# An antibody Fv against the sulfur carrier protein ThiS

The target was ThiS from Bacillales: MNLIINSDEVLVDDAVSTVADLLSYFELDQKVAIVELNRVILEKSKHADARLANGDVVEIVHFVGGG

The starting Fv, its heavy chain (HC) and light chain (LC) each numbered sequentially, was: VH: EVQLVESGGGLVQPGGSLRLSCAASGFTISSDPMHWVRQAPGKGLEWVAYIYAKADIRDYADSVKGRFTISADTSKNTAYLQMNSLRAEDTAVYYCSRQTKIGIGYYAFVYWGQGTLVTVSS VL: DIQMTQSPSSLSASVGDRVTITCRASQAIRKYVAWYQQKPGKAPKLLIYAASKLLSGVPSRFSGSGSGTDFTLTISSLQPEDFATYYCQSNFVDSTFGQGTKVEIK

Here is the predicted structure of the unmutated complex.
């Protein structure tokens, strides 16, 4: 699957199908992250159900905060 | 050119209040998380708080929760740290920093201001 | 929260020496480590991110390595301008700095 992630064209494994899968693929699944999929900010509760398609534009913002 | 300028530091008594400002130029302050990091005299760096204004998200270190409030005014391109119930241990140079995306899953504090000194003393 | 323990707290070295500073995380943080240089009276300056990636404009004598819990900053040939305090920082689930390592030229 070919995606645009943080303005870069990225080829990801075909096993990646959801936003949650994408976060796990980049080892971000244990981080606090905001995902914008095609200019729509997704709530964390929707990451597991938000399906990715070839050519999707994704912005991933993760935070580092208190413990 | 990205620049950050802190202001609002000074001498204040314990229990007092102070508001710090971080004026940003060269980028829109809501586009990236903004952080406050402090350094007590002769000591190391301590993270204090962040705000991501685009999503209205903020968080604080345990040592300042309930006393400090981080905010941003996008019309002035400025972040703020409201510090209430100040204690001697809050004495530090306060830096603001922009959390900069460096790649997928990687961020760093690339841009820092010059710092503003807060002294809490009787 | 994650604790970052730096070693040594300070060191003295001569110009041209190889200097090694270590940082240990209290739990695995993969490669989410940054290294900063700070000179007296100045803000910290980013050197290394993602454990080993050199920020553009930083001299190639600086390098970083490590993954998991143990991380190293190396200065291959110490220069007079490298006199500073160095900090590691966890960028995983929190933002925790090490206590710093002061490098003195002598």
């Amino acid at each position: 699957m070919n995606l645009i992630i943080n303005s870069d064209e990225v080829l990801v494994d075909d096993a990646v199908s959801t936003v949650a899968d994408l976060l796990s693929y980049f080892e971000l699944d244990q981080k606090v992250a905001i995902v914008e999929l095609n200019r729509v900010i997704l709530e964390k509760s929707k990451h597991a159900d938000a399906r990715l398609a070839n050519g999707d534009v994704v912005e991933i913002v993760h935070f580092v905060g208190g413990g | 050119e990205v620049q950050l300028v802190e202001s609002g530091g000074g001498l204040v008594q314990p229990g007092g209040s102070l508001r710090l400002s971080c004026a940003a130029s060269g980028f829109t302050i809501s586009s990236d998380p903004m952080h406050w990091v402090r350094q007590a005299p002769g000591k190391g760096l301590e993270w204090v708080a962040y705000i991501y204004a685009k999503a209205d998200i903020r968080d604080y270190a345990d040592s300042v929760k309930g006393r400090f409030t981080i905010s941003a005014d996008t019309s002035k391109n400025t972040a703020y740290l409201q510090m209430n119930s100040l204690r001697a241990e809050d004495t530090a140079v306060y830096y603001c920093s922009r959390q900069t995306k460096i790649g997928i899953g990687y961020y760093a504090f690339v841009y820092w201001g010059q710092g503003t000194l807060v002294t809490v003393s009787s | 929260d994650i604790q970052m323990t730096q070693s040594p707290s300070s060191l003295s070295a001569s110009v041209g020496d190889r200097v090694t500073i270590t940082c240990r995380a209290s739990q695995a943080i993969r490669k989410y480590v940054a290294w900063y240089q700070q000179k007296p009276g100045k803000a910290p300056k980013l050197l290394i991110y993602a454990a080993s990636k050199l920020l553009s404009g930083v001299p190639s004598r600086f390098s970083g390595s490590g993954s998991g819990t143990d991380f190293t900053l190396t200065i291959s040939s110490l220069q007079p301008e490298d006199f500073a305090t160095y900090y590691c920082q966890s960028n995983f689930v929190d933002s925790t700095f090490g206590q710093g390592t002061k490098v003195e030229i002598k």

Every structure and every effect on binding came from computational prediction, and none was measured.

## The light-chain loops and their neighbours

Round 1 was LC Ser95Ala, at a serine that rested against target Val64. Following this mutation, predicted binding was essentially unaltered, so the starting design remained the parent, the best design so far. Alanine still touched Val64, which suggested that this contact did not need the hydroxyl.

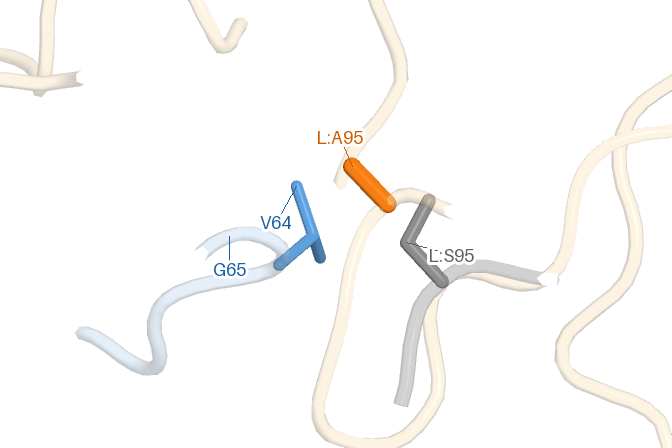
LC Ser95Ala beside target Val64 and Gly65, with the old side chain gray, the new one orange and target residues blue. Throughout, dashed lines are the polar contacts of just the one model drawn; the text goes by what most predictions agree on, which may be fewer bonds.

Round 2 paired LC Asn91Ile with LC Val93Tyr. The asparagine touched target Val64 and hydrogen-bonded through its backbone to Lys31, while the valine only grazed target Gln30 and Gly65. Had these mutations been made, the prediction ran, binding would probably have been about the same. Isoleucine kept the old contacts and tyrosine hydrogen-bonded to Gln30, but a surface hydrogen bond competes with water and may have gained little.

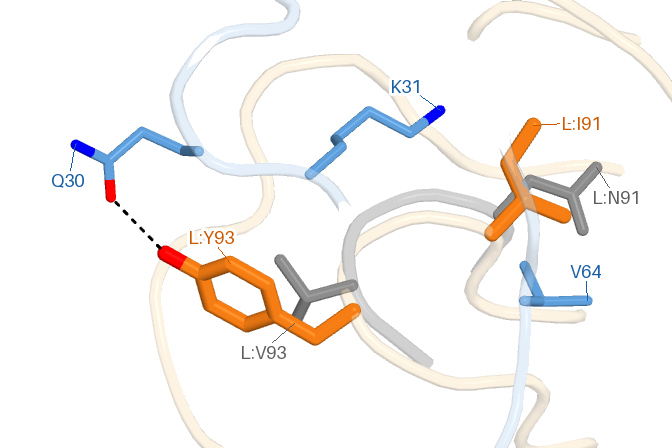
LC Asn91Ile and LC Val93Tyr with target Gln30, Lys31 and Val64.

Round 3 combined HC Ile104Leu and LC Tyr32Phe. The isoleucine lay on target Ile5, Val10 and Phe26; the tyrosine touched target Lys31 and bonded to the Glu27 backbone. The predicted outcome was a complex about as stable as before. Leucine covered the same hydrophobic patch, and phenylalanine exchanged the hydrogen bond for contact with target Leu28, perhaps an even trade.

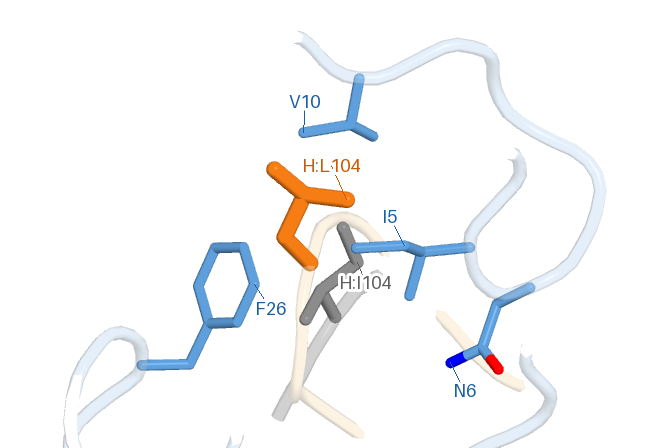
HC Ile104Leu with target Ile5, Asn6, Val10 and Phe26.

Round 4, LC Asp94Gly, removed a side chain that sat against Gly66 in the target's C-terminal tail. Against ThiS, this form was predicted to perform on a par with the parent. Glycine made a backbone-to-backbone hydrogen bond with Gly66, and HC Asp59 and HC Gln99 gained bonds to the tail. Lost packing, including that of HC Ile57 on target Phe63, may have offset them.

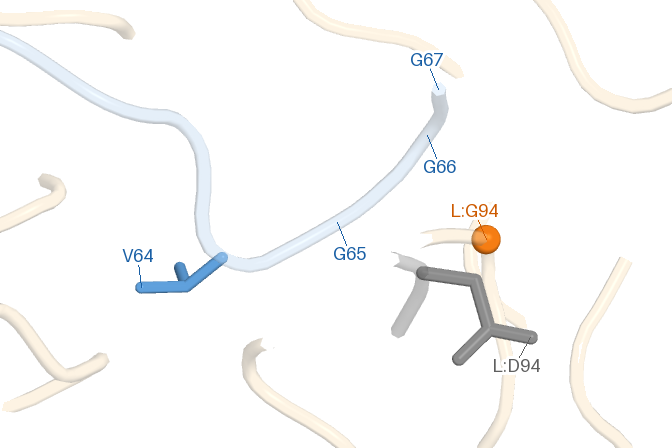
LC Asp94Gly along target Val64 to Gly67.

Round 5 was LC Phe92Trp, where phenylalanine met target Lys31 through packing and a backbone hydrogen bond. Computed scoring placed it level with the parent. The larger ring kept those contacts and reached target Gln30, but LC Tyr32 lost its bond to target Glu27, possibly cancelling the gain.

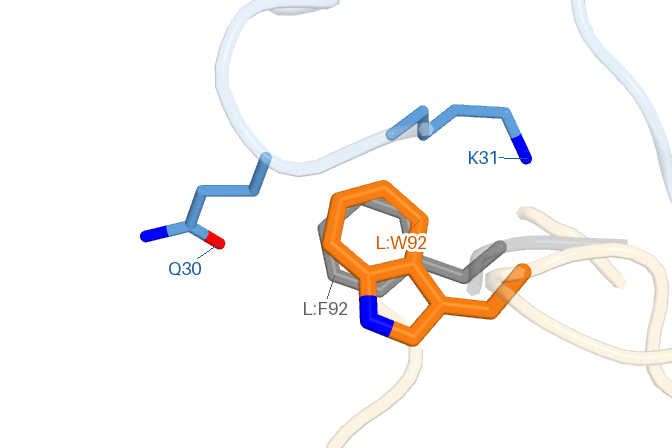
LC Phe92Trp beside target Gln30 and Lys31.

## Around the target's C-terminal strand and the Glu27 loop

Round 6 brought HC Tyr52Arg and HC Tyr106Val. The first tyrosine lay against target Val61 and Phe63, and the second just brushed target His62. Following these mutations, predicted binding was reduced. The complex could not be modelled reliably, so there were no contacts to read. A charge beside hydrophobic residues was a plausible culprit, though neither mutation was tested alone.

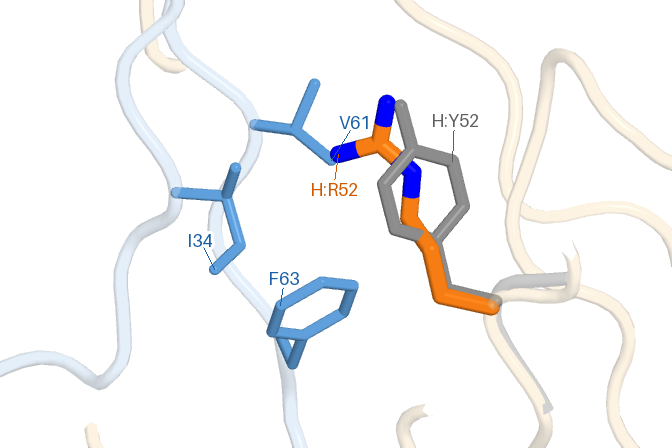
HC Tyr52Arg, laid onto the parent's pose, with target Ile34, Val61 and Phe63.

Round 7 joined HC Lys101Arg to LC Asn91His. The lysine formed a salt bridge with target Glu59, and the asparagine met target Lys31 and Val64. Had both been made, binding would have been expected to stay much as it was. Arginine preserved the salt bridge and histidine the asparagine's contacts, so each seemed to be doing its predecessor's job.

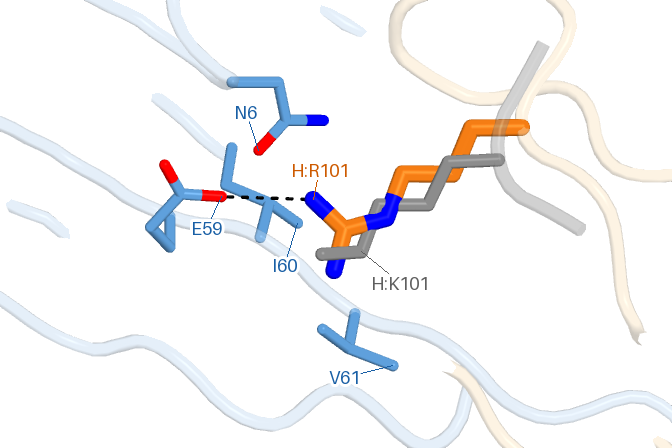
HC Lys101Arg with target Asn6, Glu59, Ile60 and Val61.

Round 8 tried HC Tyr52Phe, over target Val61 and Phe63, with LC Arg30Asn, where arginine formed a salt bridge to target Glu27. The computed outcome was little change in the stability of the complex. Phenylalanine kept the packing and added target Ile34, while asparagine found no lasting partner. Apparently neither the hydroxyl nor that salt bridge was essential.

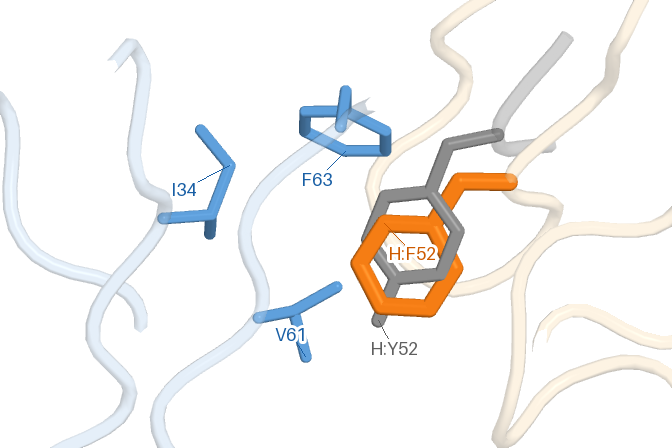
HC Tyr52Phe with target Ile34, Val61 and Phe63.

Round 9 made HC Pro33Tyr and LC Asn91Met. The proline sat against target Val61 and Phe63, the asparagine against target Lys31 and Val64. Against ThiS, this form was predicted to perform worse than the parent. No trustworthy arrangement of the complex emerged. Tyrosine may have been too bulky for the proline's place, but the methionine could not be cleared of blame.

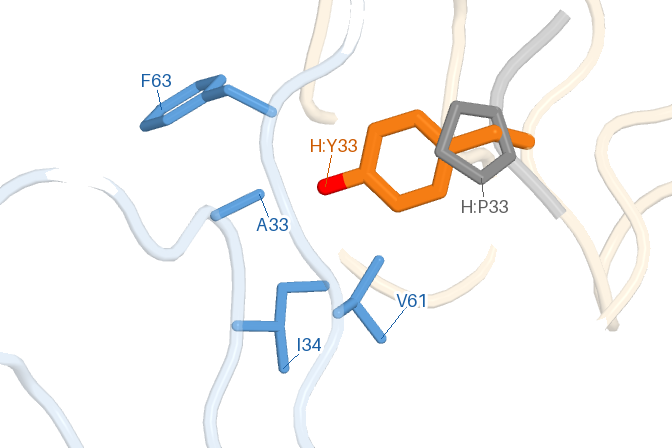
HC Pro33Tyr with target Ala33, Ile34, Val61 and Phe63.

Round 10 combined HC Tyr52Asn, again over target Val61 and Phe63, with HC Gly105Ala, where the glycine backbone bonded to target His62. Scoring of the prediction put the pair below the parent. The binding geometry was too uncertain to interpret. Losing the aromatic ring was a reasonable explanation, though the pairing left it unproven.

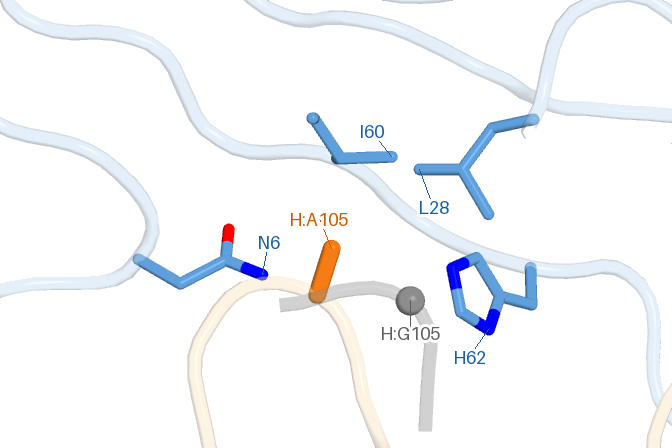
HC Gly105Ala with target Asn6, Leu28, Ile60 and His62.

Round 11 returned to the light chain with LC Arg30Ser and LC Phe92Tyr, whose original residues engaged target Glu27 and Lys31, respectively. Following these mutations, modelled binding was about the same. Serine hydrogen-bonded to Glu27 in place of the salt bridge, and tyrosine kept the hold on Lys31, suggesting a tolerant edge of the interface.

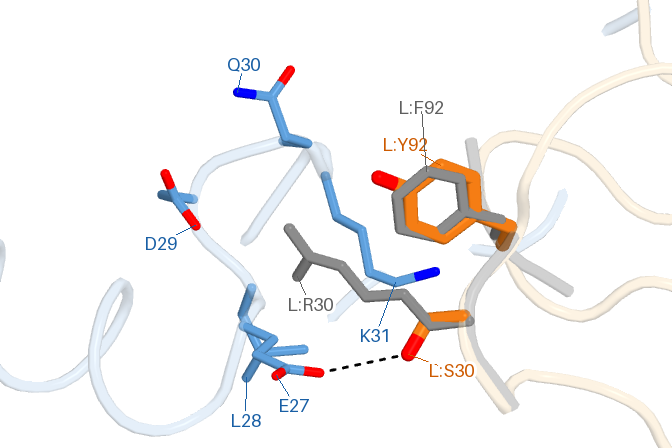
LC Phe92Tyr and LC Arg30Ser along target Glu27 to Lys31.

Round 12 took LC Phe92Tyr alone, at the same contact with target Lys31. Had it been made, binding would probably have been untouched, according to the prediction. This time the tyrosine leaned on target Gln30 instead, so the ring seemed to have similarly useful resting places along the loop.

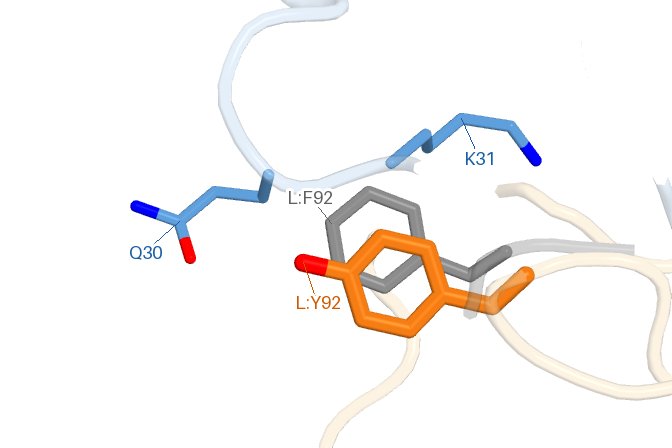
LC Phe92Tyr beside target Gln30 and Lys31.

## Heavy-chain positions facing target Val61 to Val64

Round 13, still on the starting design, was HC Phe109Arg, replacing a ring that touched target Val64. The predicted outcome left the complex about as stable as the parent's. Arginine hardly reached Val64, and the contacts did not explain why that loss cost so little.

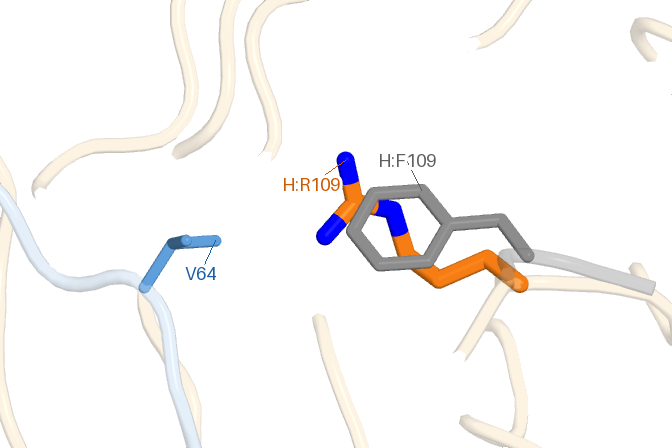
HC Phe109Arg beside target Val64.

Round 14 introduced HC Pro33Val and HC Gly105Val. The proline had touched target Val61 and Phe63, and the glycine had bonded through its backbone to target His62. Against ThiS, this form was predicted to perform far better than the parent, and it became the new parent.

HC Val105 kept the backbone bond and now packed against target Phe26 and Leu28, while HC Val33 held on to target Phe63. HC Asp59 and HC Gln99 gained hydrogen bonds to the tail's backbone, and HC Tyr52 reached target Ile34, although the salt bridge from HC Lys101 to target Glu59 disappeared. Valine probably buried hydrophobic surface that glycine, with no side chain, could not cover. Still, the credit belonged to the pair.

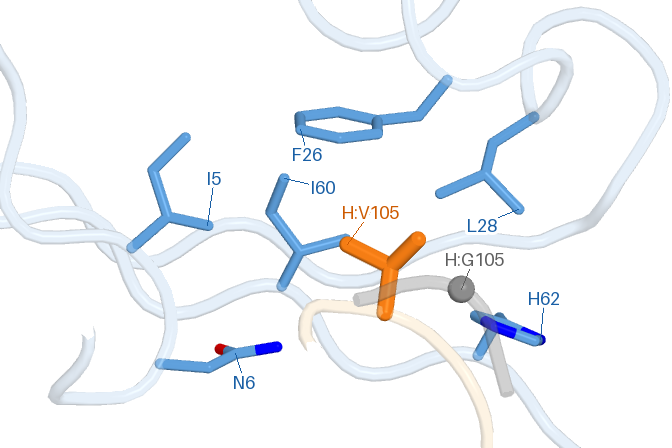
HC Gly105Val among target Ile5, Asn6, Phe26, Leu28, Ile60 and His62.

Round 15 added HC Tyr52Leu and LC Gln89Arg to this parent. The tyrosine spanned target Ile34, Val61 and Phe63, and the glutamine bonded to the backbone of target Val64. Computed scoring placed the variant below the parent, and it was dropped. Leucine reached only Phe63; arginine kept the bond to Val64, but LC Ser95 lost its own. Either the smaller hydrophobic footprint or a disturbance beside the tail could have been responsible.

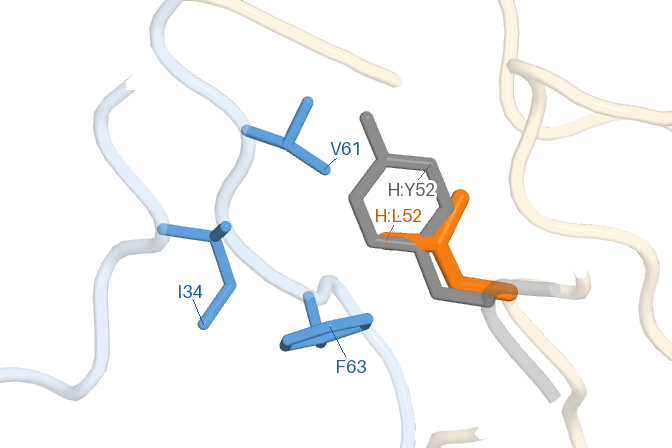
HC Tyr52Leu with target Ile34, Val61 and Phe63.

Round 16 was HC Val33Gln, at the valine resting on target Phe63. Following this mutation, predicted binding was greatly reduced, so valine stayed. Glutamine still touched Phe63 and even bonded to the backbone of target His62. However, HC Gln99 lost its bonds to target His62 and Val64, and HC Asp59 its bond to target Gly67. The longer, polar side chain seemed to compete with a better-placed neighbour, showing how a new hydrogen bond could cost more than it brought.

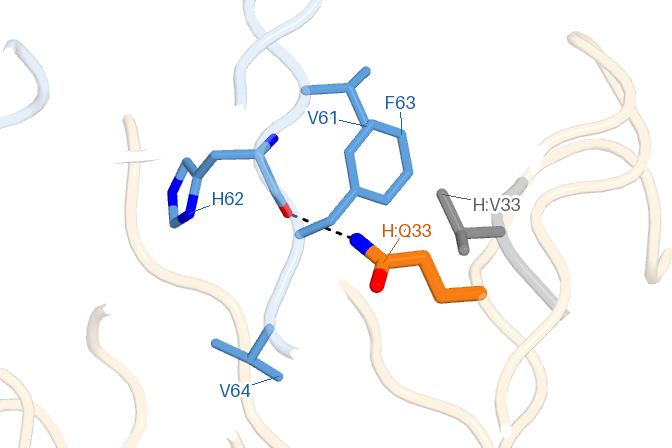
HC Val33Gln along target Val61 to Val64.

## Around target Lys31 and Ile34

Round 17 tested LC Asn91His, where asparagine touched target Val64 and bonded through its backbone to target Lys31. Had this mutation been made, binding would have been expected to improve, and it was carried forward. Histidine kept those contacts and added a further hydrogen bond to Lys31, while HC Val105 reached target Ile60; both may have helped. The same mutation had shown no benefit in round 7, but that was on a different parent and alongside HC Lys101Arg.

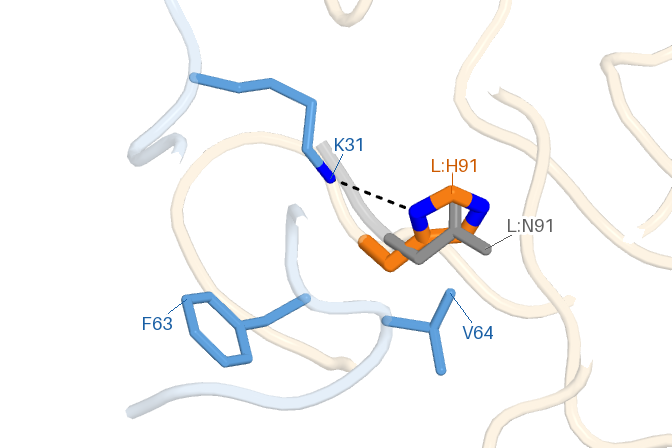
LC Asn91His with target Lys31, Phe63 and Val64.

Round 18 paired HC Ile57Val with LC Tyr32Phe. The isoleucine touched target Ile34; the tyrosine lay on target Leu28 and Lys31 and bonded to the Glu27 backbone. The predicted outcome was a more stable complex, and both mutations were kept. Phenylalanine retained the packing without the hydrogen bond. Valine only skimmed target Ile34 and Phe63, while HC Ala55 came into contact with Ile34. The loop may have settled more comfortably, but the contacts gave no firm explanation, and neither mutation was isolated.

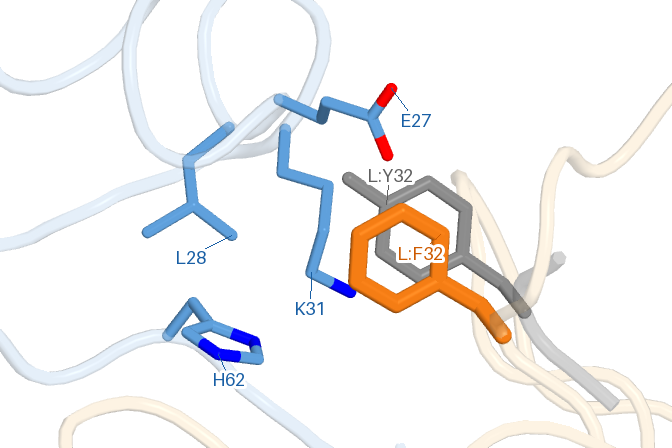
LC Tyr32Phe with target Glu27, Leu28, Lys31 and His62.

## The interface as a whole

The best design came from round 18 and was predicted to bind far better than the start. It carried HC Pro33Val, HC Ile57Val, HC Gly105Val, LC Tyr32Phe and LC Asn91His.

Its sequence was: VH: EVQLVESGGGLVQPGGSLRLSCAASGFTISSDVMHWVRQAPGKGLEWVAYIYAKADVRDYADSVKGRFTISADTSKNTAYLQMNSLRAEDTAVYYCSRQTKIGIVYYAFVYWGQGTLVTVSS VL: DIQMTQSPSSLSASVGDRVTITCRASQAIRKFVAWYQQKPGKAPKLLIYAASKLLSGVPSRFSGSGSGTDFTLTISSLQPEDFATYYCQSHFVDSTFGQGTKVEIK

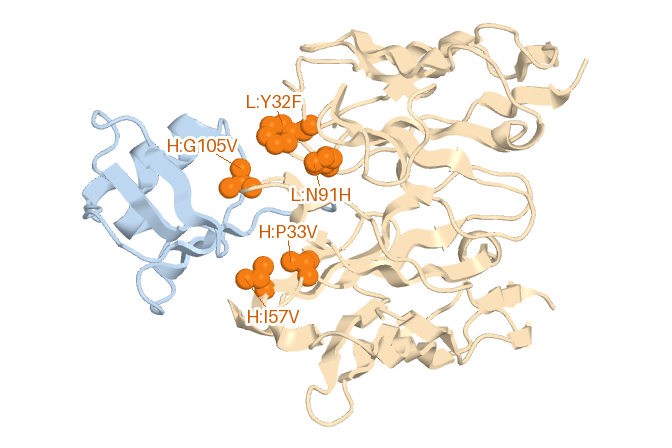
The whole final complex, with ThiS pale blue, the binder pale orange and side chains that differ from the start as orange spheres.

So what did ThiS want from a binder? The predictions favored hydrophobic cover in two places. On the patch formed by target Ile5, Val10, Phe26, Leu28 and Ile60, they favored aliphatic side chains, HC Ile104 and HC Val105. Over target Ile34, Val61 and Phe63, they favored a compact, nonpolar valine at HC 33 and an aromatic ring at HC 52.

They also favored hydrogen bonds along the target's backbone from Ile60 to Gly67, supplied by HC Tyr107, HC Gln99, HC Asp59, LC Gln89 and LC Ser95, with HC Trp47 and HC Tyr50 lying against the glycine tail. Beside target Lys31, the preferred combination was histidine at LC 91 with aromatic rings at LC 32 and LC 92. Individual salt bridges from LC Arg30 and HC Lys101 appeared to matter less.

The clearest thing to avoid was glutamine at HC 33, where it seemed to disrupt the neighbouring hydrogen bonds. With less certainty, because each came with a second mutation, the predictions also argued against tyrosine there, and against giving up the ring at HC 52 for arginine, asparagine or leucine.